User: The target is peptide methionine sulfoxide reductase MsrA from Aeromonadaceae: MYRVWLWATLWWLPACLAQGAQQAVFAGGSFWVMEALFSDRPGIERVETGWMQSGPGTARRQVVRVHYNDAMLTYGDLLTLYWQAVDIHDGEGQYCDRGREFTPALYVRNALQLKWARQSRARLALTGERTPAVRILPSAEFEPAASRHQDYQARHPLLYFAYRRMCGYPDGGAFSLQPLLTGRSPASGQ

The starting minibinder has 66 residues: GLTVETARAIVERIIAEHPYLTESQKDMLRRAFDKAVKNGLDLYEILVFALIMATEMNEEEKEEQQ

Where do they meet?

Model: The binder's second and third helices lie against a mostly helical target patch that includes Leu159, Ala162, Tyr163, Arg165 and Met166. All structures and binding effects here are computed estimates, not measurements.

User: I claim that p.Glu64Lys makes a better binder. Agree or disagree?

Model: Binder Glu64, in helix 3, forms a salt bridge with target Arg148. Disagree; predicted binding is about equal, so the start remains the working design. Lysine finds no steady partner, suggesting that the bridge contributes little.

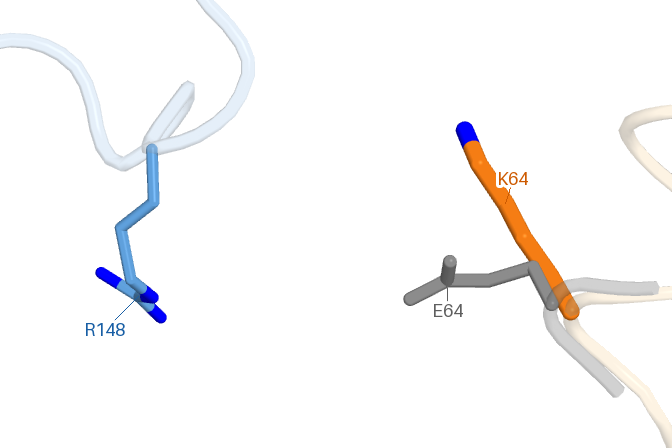
The p.Glu64Lys change near target Arg148, with the old side chain gray, the new one orange and target residues blue. The close-ups each come from a single predicted structure, whose polar contacts are dashed; some don't hold up in repeat predictions, and the text doesn't count them.

User: Evaluate the effect of p.Asp42Lys with p.Phe49Val on affinity.

Model: Binder loop residue Asp42 touches target Gln178, while Phe49 in helix 3 rests against target Ala162, Arg165, Met166, Phe175 and Leu177. Predicted affinity decreases. No reliable placement of the binder emerges, and neither change can be blamed alone.

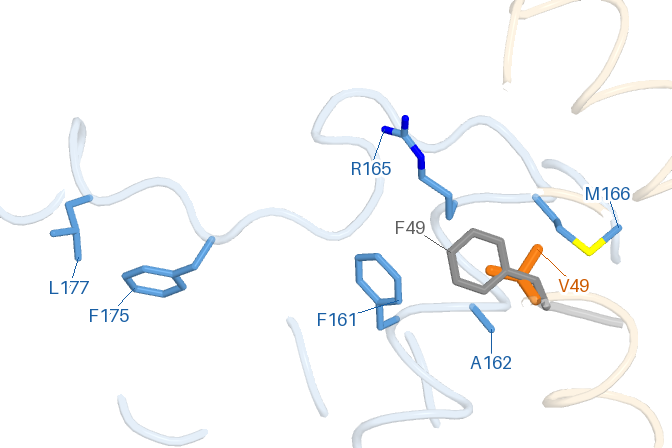
The p.Phe49Val change near target Ala162, Arg165 and Met166.

User: Could p.Met53Arg boost binding?

Model: Binder Met53, in helix 3, nestles among target Leu159, Ala162, Tyr163 and Met166. No, predicted binding falls sharply. The new arrangement is uncertain, but this largely nonpolar pocket probably tolerates a charge poorly.

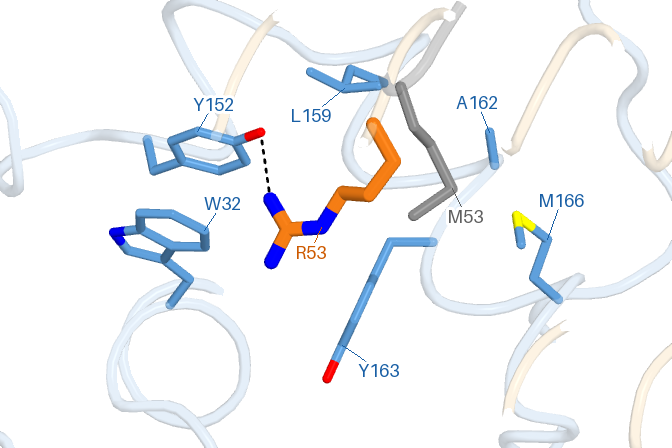
The p.Met53Arg change near target Leu159, Tyr163 and Met166.

User: Does p.Leu41Lys with p.Phe49Tyr bind more tightly or more loosely?

Model: Binder Leu41, in the loop, leans on target Arg165, as does Phe49. Neither; predicted binding is similar, and the working design stays. Lys41 keeps that contact and hydrogen-bonds to the arginine's backbone, while Tyr49 meets target Phe161, Ala162, Arg165 and Met166. Hydrogen bonds to target His156 disappear elsewhere, perhaps offsetting any gain.

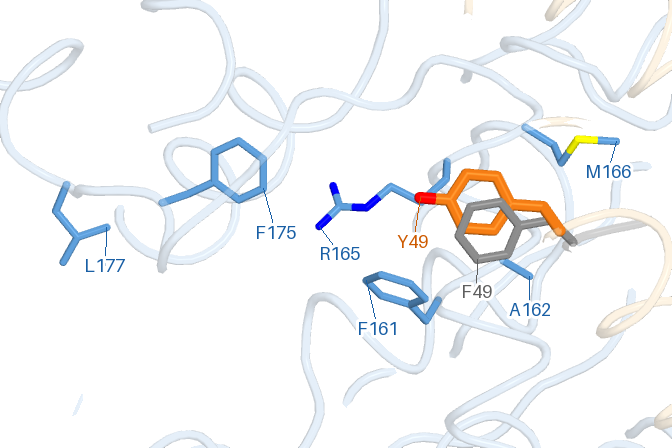
The p.Phe49Tyr change near target Phe161, Arg165 and Met166.

User: Is the p.Glu60Asp variant a better binder?

Model: Binder Glu60, in helix 3, hydrogen-bonds to target Tyr152 and His156 and pairs with target Arg155. Yes, it is predicted to be better, and it becomes the working design. Asp60 lies against Tyr152 and forms a salt bridge with target Arg148. The shorter side chain may position its charge more favorably.

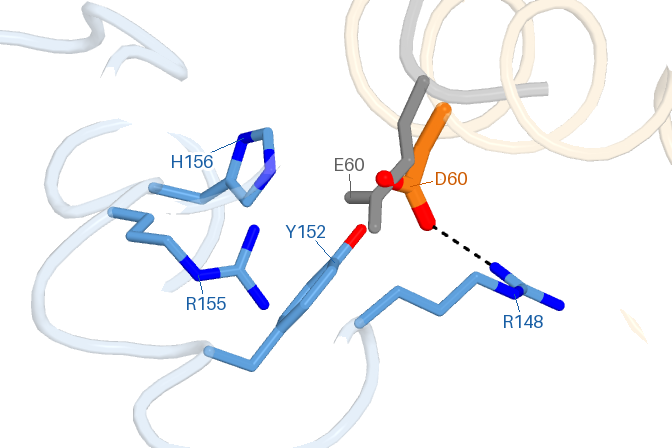
The p.Glu60Asp change near target Arg148, Tyr152, Arg155 and His156.

User: My claim is that p.Leu41Glu improves on that. Do you agree?

Model: Binder Leu41 still rests on target Arg165. I disagree; modelled binding is far worse, with no dependable pose. Although a nearby arginine might seem to invite an acid, this spot may depend more on hydrocarbon packing.

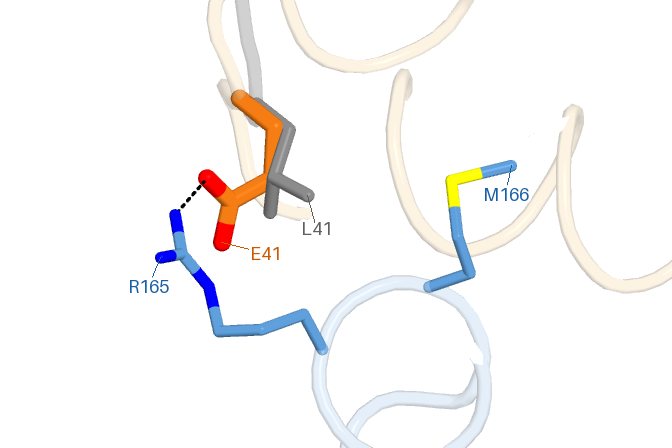
The p.Leu41Glu change near target Arg165 and Met166.

User: How does p.Phe49Leu affect affinity?

Model: In the working design, Phe49 touches target Phe161, Ala162, Arg165 and Met166. Predicted affinity increases greatly, and the change is kept. Leucine has the same partners, while binder Ala50 replaces binder Ile46 against Met166. The smaller side chain may let helix 3 settle more snugly.

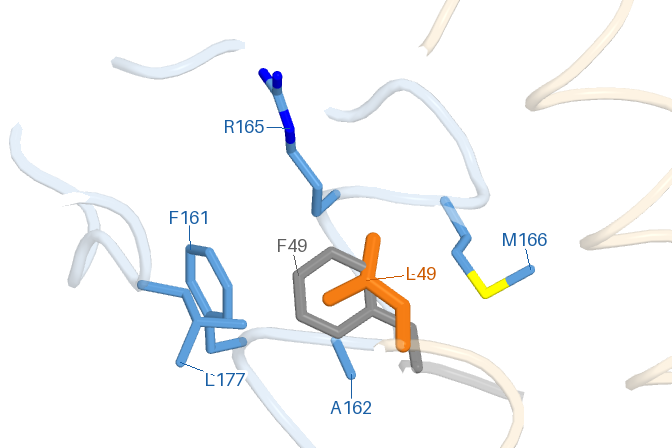
The p.Phe49Leu change near target Phe161, Ala162, Arg165 and Met166.

User: Could p.Leu41Gly strengthen binding?

Model: This removes the binder side chain lying against target Arg165. No, binding is expected to weaken. Glycine makes no lasting contact and may also loosen the loop.

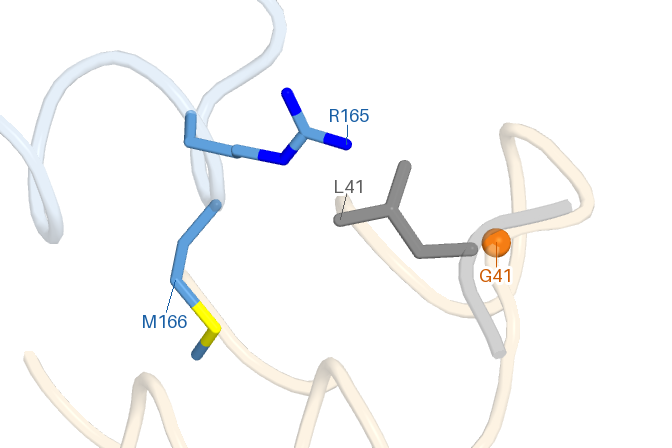
The p.Leu41Gly change near target Arg165 and Met166.

User: Is binding tighter or looser with p.Ala36Leu plus p.Ala50Trp?

Model: Both binder alanines touch target Met166, and Ala36, in helix 2, shares a backbone hydrogen bond with it. Predicted binding is much looser, and the binder's position is unresolved. Crowding is plausible, though this pair cannot show which change is responsible.

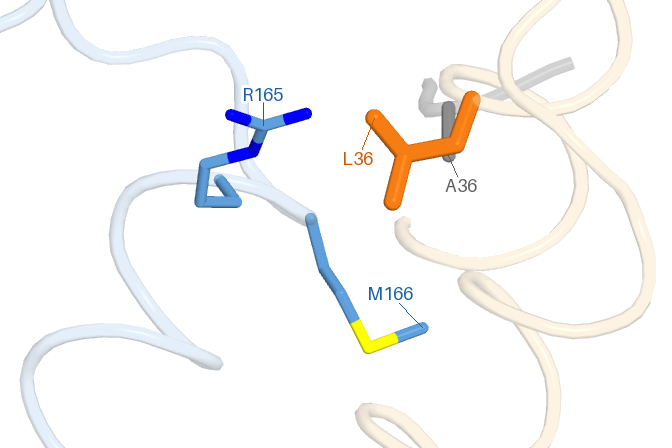
The p.Ala36Leu change near target Arg165 and Met166.

User: Does p.Glu64Gln give a better binder than the working design?

Model: Binder Glu64 now touches target Arg148 without a salt bridge. No, they are predicted to be on par, so glutamate stays. Glutamine makes the same contact, again suggesting that charge matters little here.

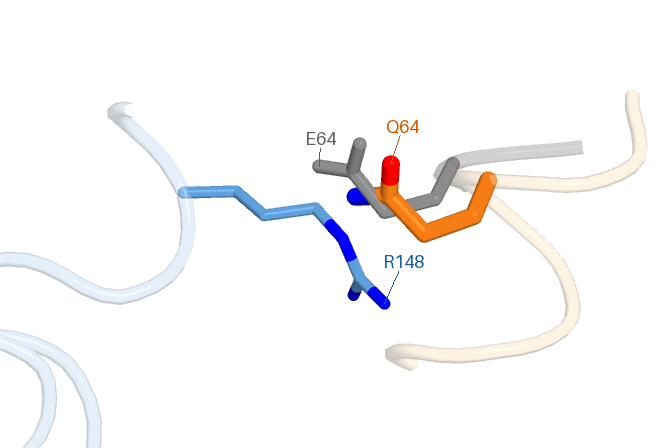
The p.Glu64Gln change near target Arg148.

User: I claim p.Ala36Leu alone improves binding. Agree or disagree?

Model: Binder Ala36 sits backbone to backbone with target Met166. Disagree; computed binding is far worse, even without the tryptophan. There is no trustworthy pose, but such a close approach probably leaves no room for leucine.

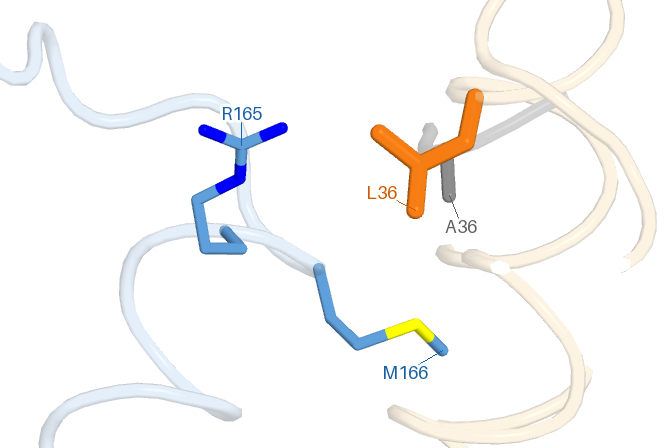
The p.Ala36Leu change beside target Arg165 and Met166.

User: Evaluate the effect of p.Leu49Phe together with p.Glu61Ala.

Model: Binder Leu49 contacts target Phe161, Ala162, Arg165 and Met166, and binder Glu61 forms a salt bridge with target Arg148. Predicted affinity decreases steeply. Phe49 trades Phe161 for target Phe175 and Leu177, binder Ala50 leaves Met166, and Ala61 has no stable partner. This fits the earlier preference for leucine, though the lost bridge may contribute.

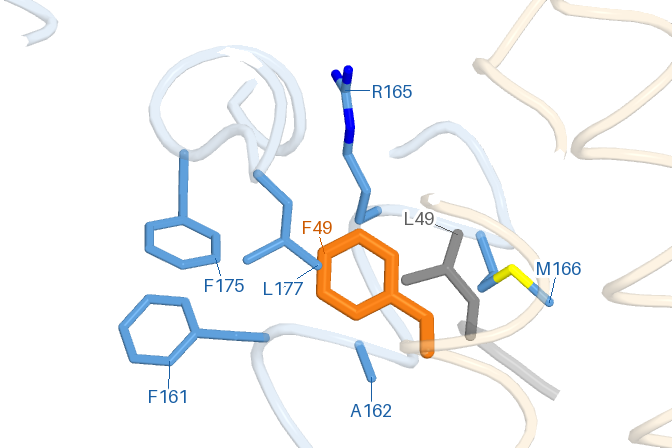
The p.Leu49Phe change near target Phe161, Met166, Phe175 and Leu177.

User: Could p.Met53Ser enhance binding?

Model: Binder Met53 fills the space between target Leu159, Ala162, Tyr163 and Met166. No, a large loss is predicted. Serine only grazes those residues, and binder Ala50 loses Met166. The pocket appears to need nonpolar bulk, which neither serine nor arginine suitably provides.

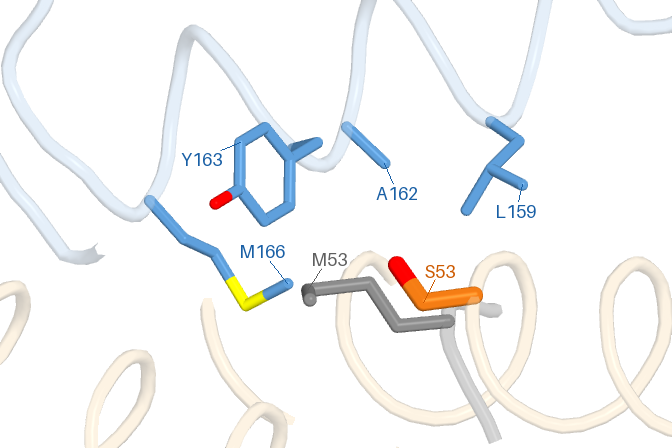
The p.Met53Ser change near target Leu159, Ala162, Tyr163 and Met166.

User: Does p.Asp60His tighten or loosen binding?

Model: Binder Asp60 currently hydrogen-bonds to target Tyr152 and touches target His156. Modelled binding is far looser. Histidine touches both, with its hydrogen bond going to His156. Those contacts hardly explain the drop, but losing negative charge near the target's arginines might.

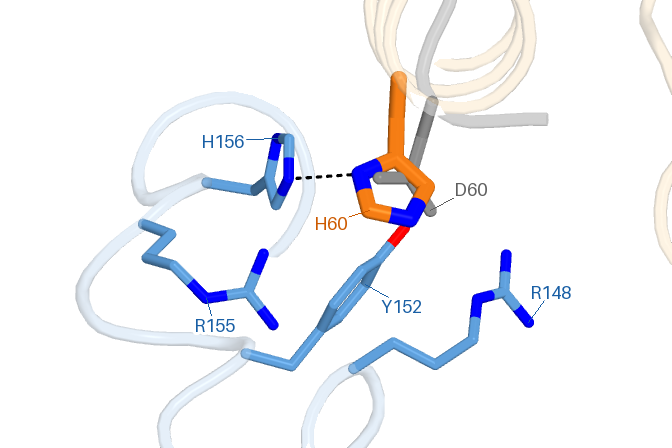
The p.Asp60His change near target Arg148, Tyr152, Arg155 and His156.

User: Is the variant with p.Met28Leu and p.Glu64Ala a better binder?

Model: Binder Met28, in helix 2, touches target Tyr163, and binder Glu64 touches target Arg148. Yes, it is predicted to be better, and both changes are kept. Leu28 retains Tyr163 and adds target Cys96, while Ala64 only brushes Arg148. The added packing may help, but neither change is assessed alone.

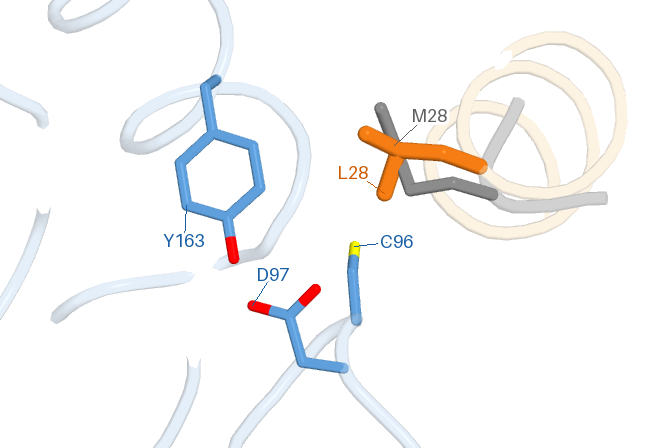
The p.Met28Leu change near target Cys96, Asp97 and Tyr163.

User: Which design is best overall?

Model: It carries p.Met28Leu, p.Phe49Leu, p.Glu60Asp and p.Glu64Ala, has a confidently modelled interface, and is predicted to bind far better than the start: GLTVETARAIVERIIAEHPYLTESQKDLLRRAFDKAVKNGLDLYEILVLALIMATEMNEDEKEAQQ

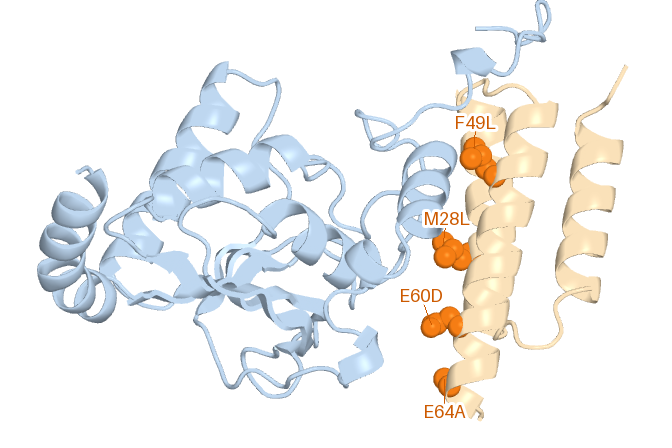
The final complex, with the target pale blue, the binder pale orange and side chains that differ from the start as orange spheres.

User: What does this target want from a binder?

Model: The predictions favor closely fitted nonpolar side chains around target Ala162, Tyr163 and Met166: methionine at binder position 53, leucine over phenylalanine at 49, and a small alanine at 36. At binder position 60, near target Arg148 and Tyr152, they prefer aspartate to glutamate or histidine. Binder position 41 seems to need hydrocarbon against target Arg165, from leucine or possibly lysine. Leucine at 28 may help, while 64 appears tolerant.

They disfavor arginine or serine at binder position 53, added bulk at 36, and glutamate or glycine at 41.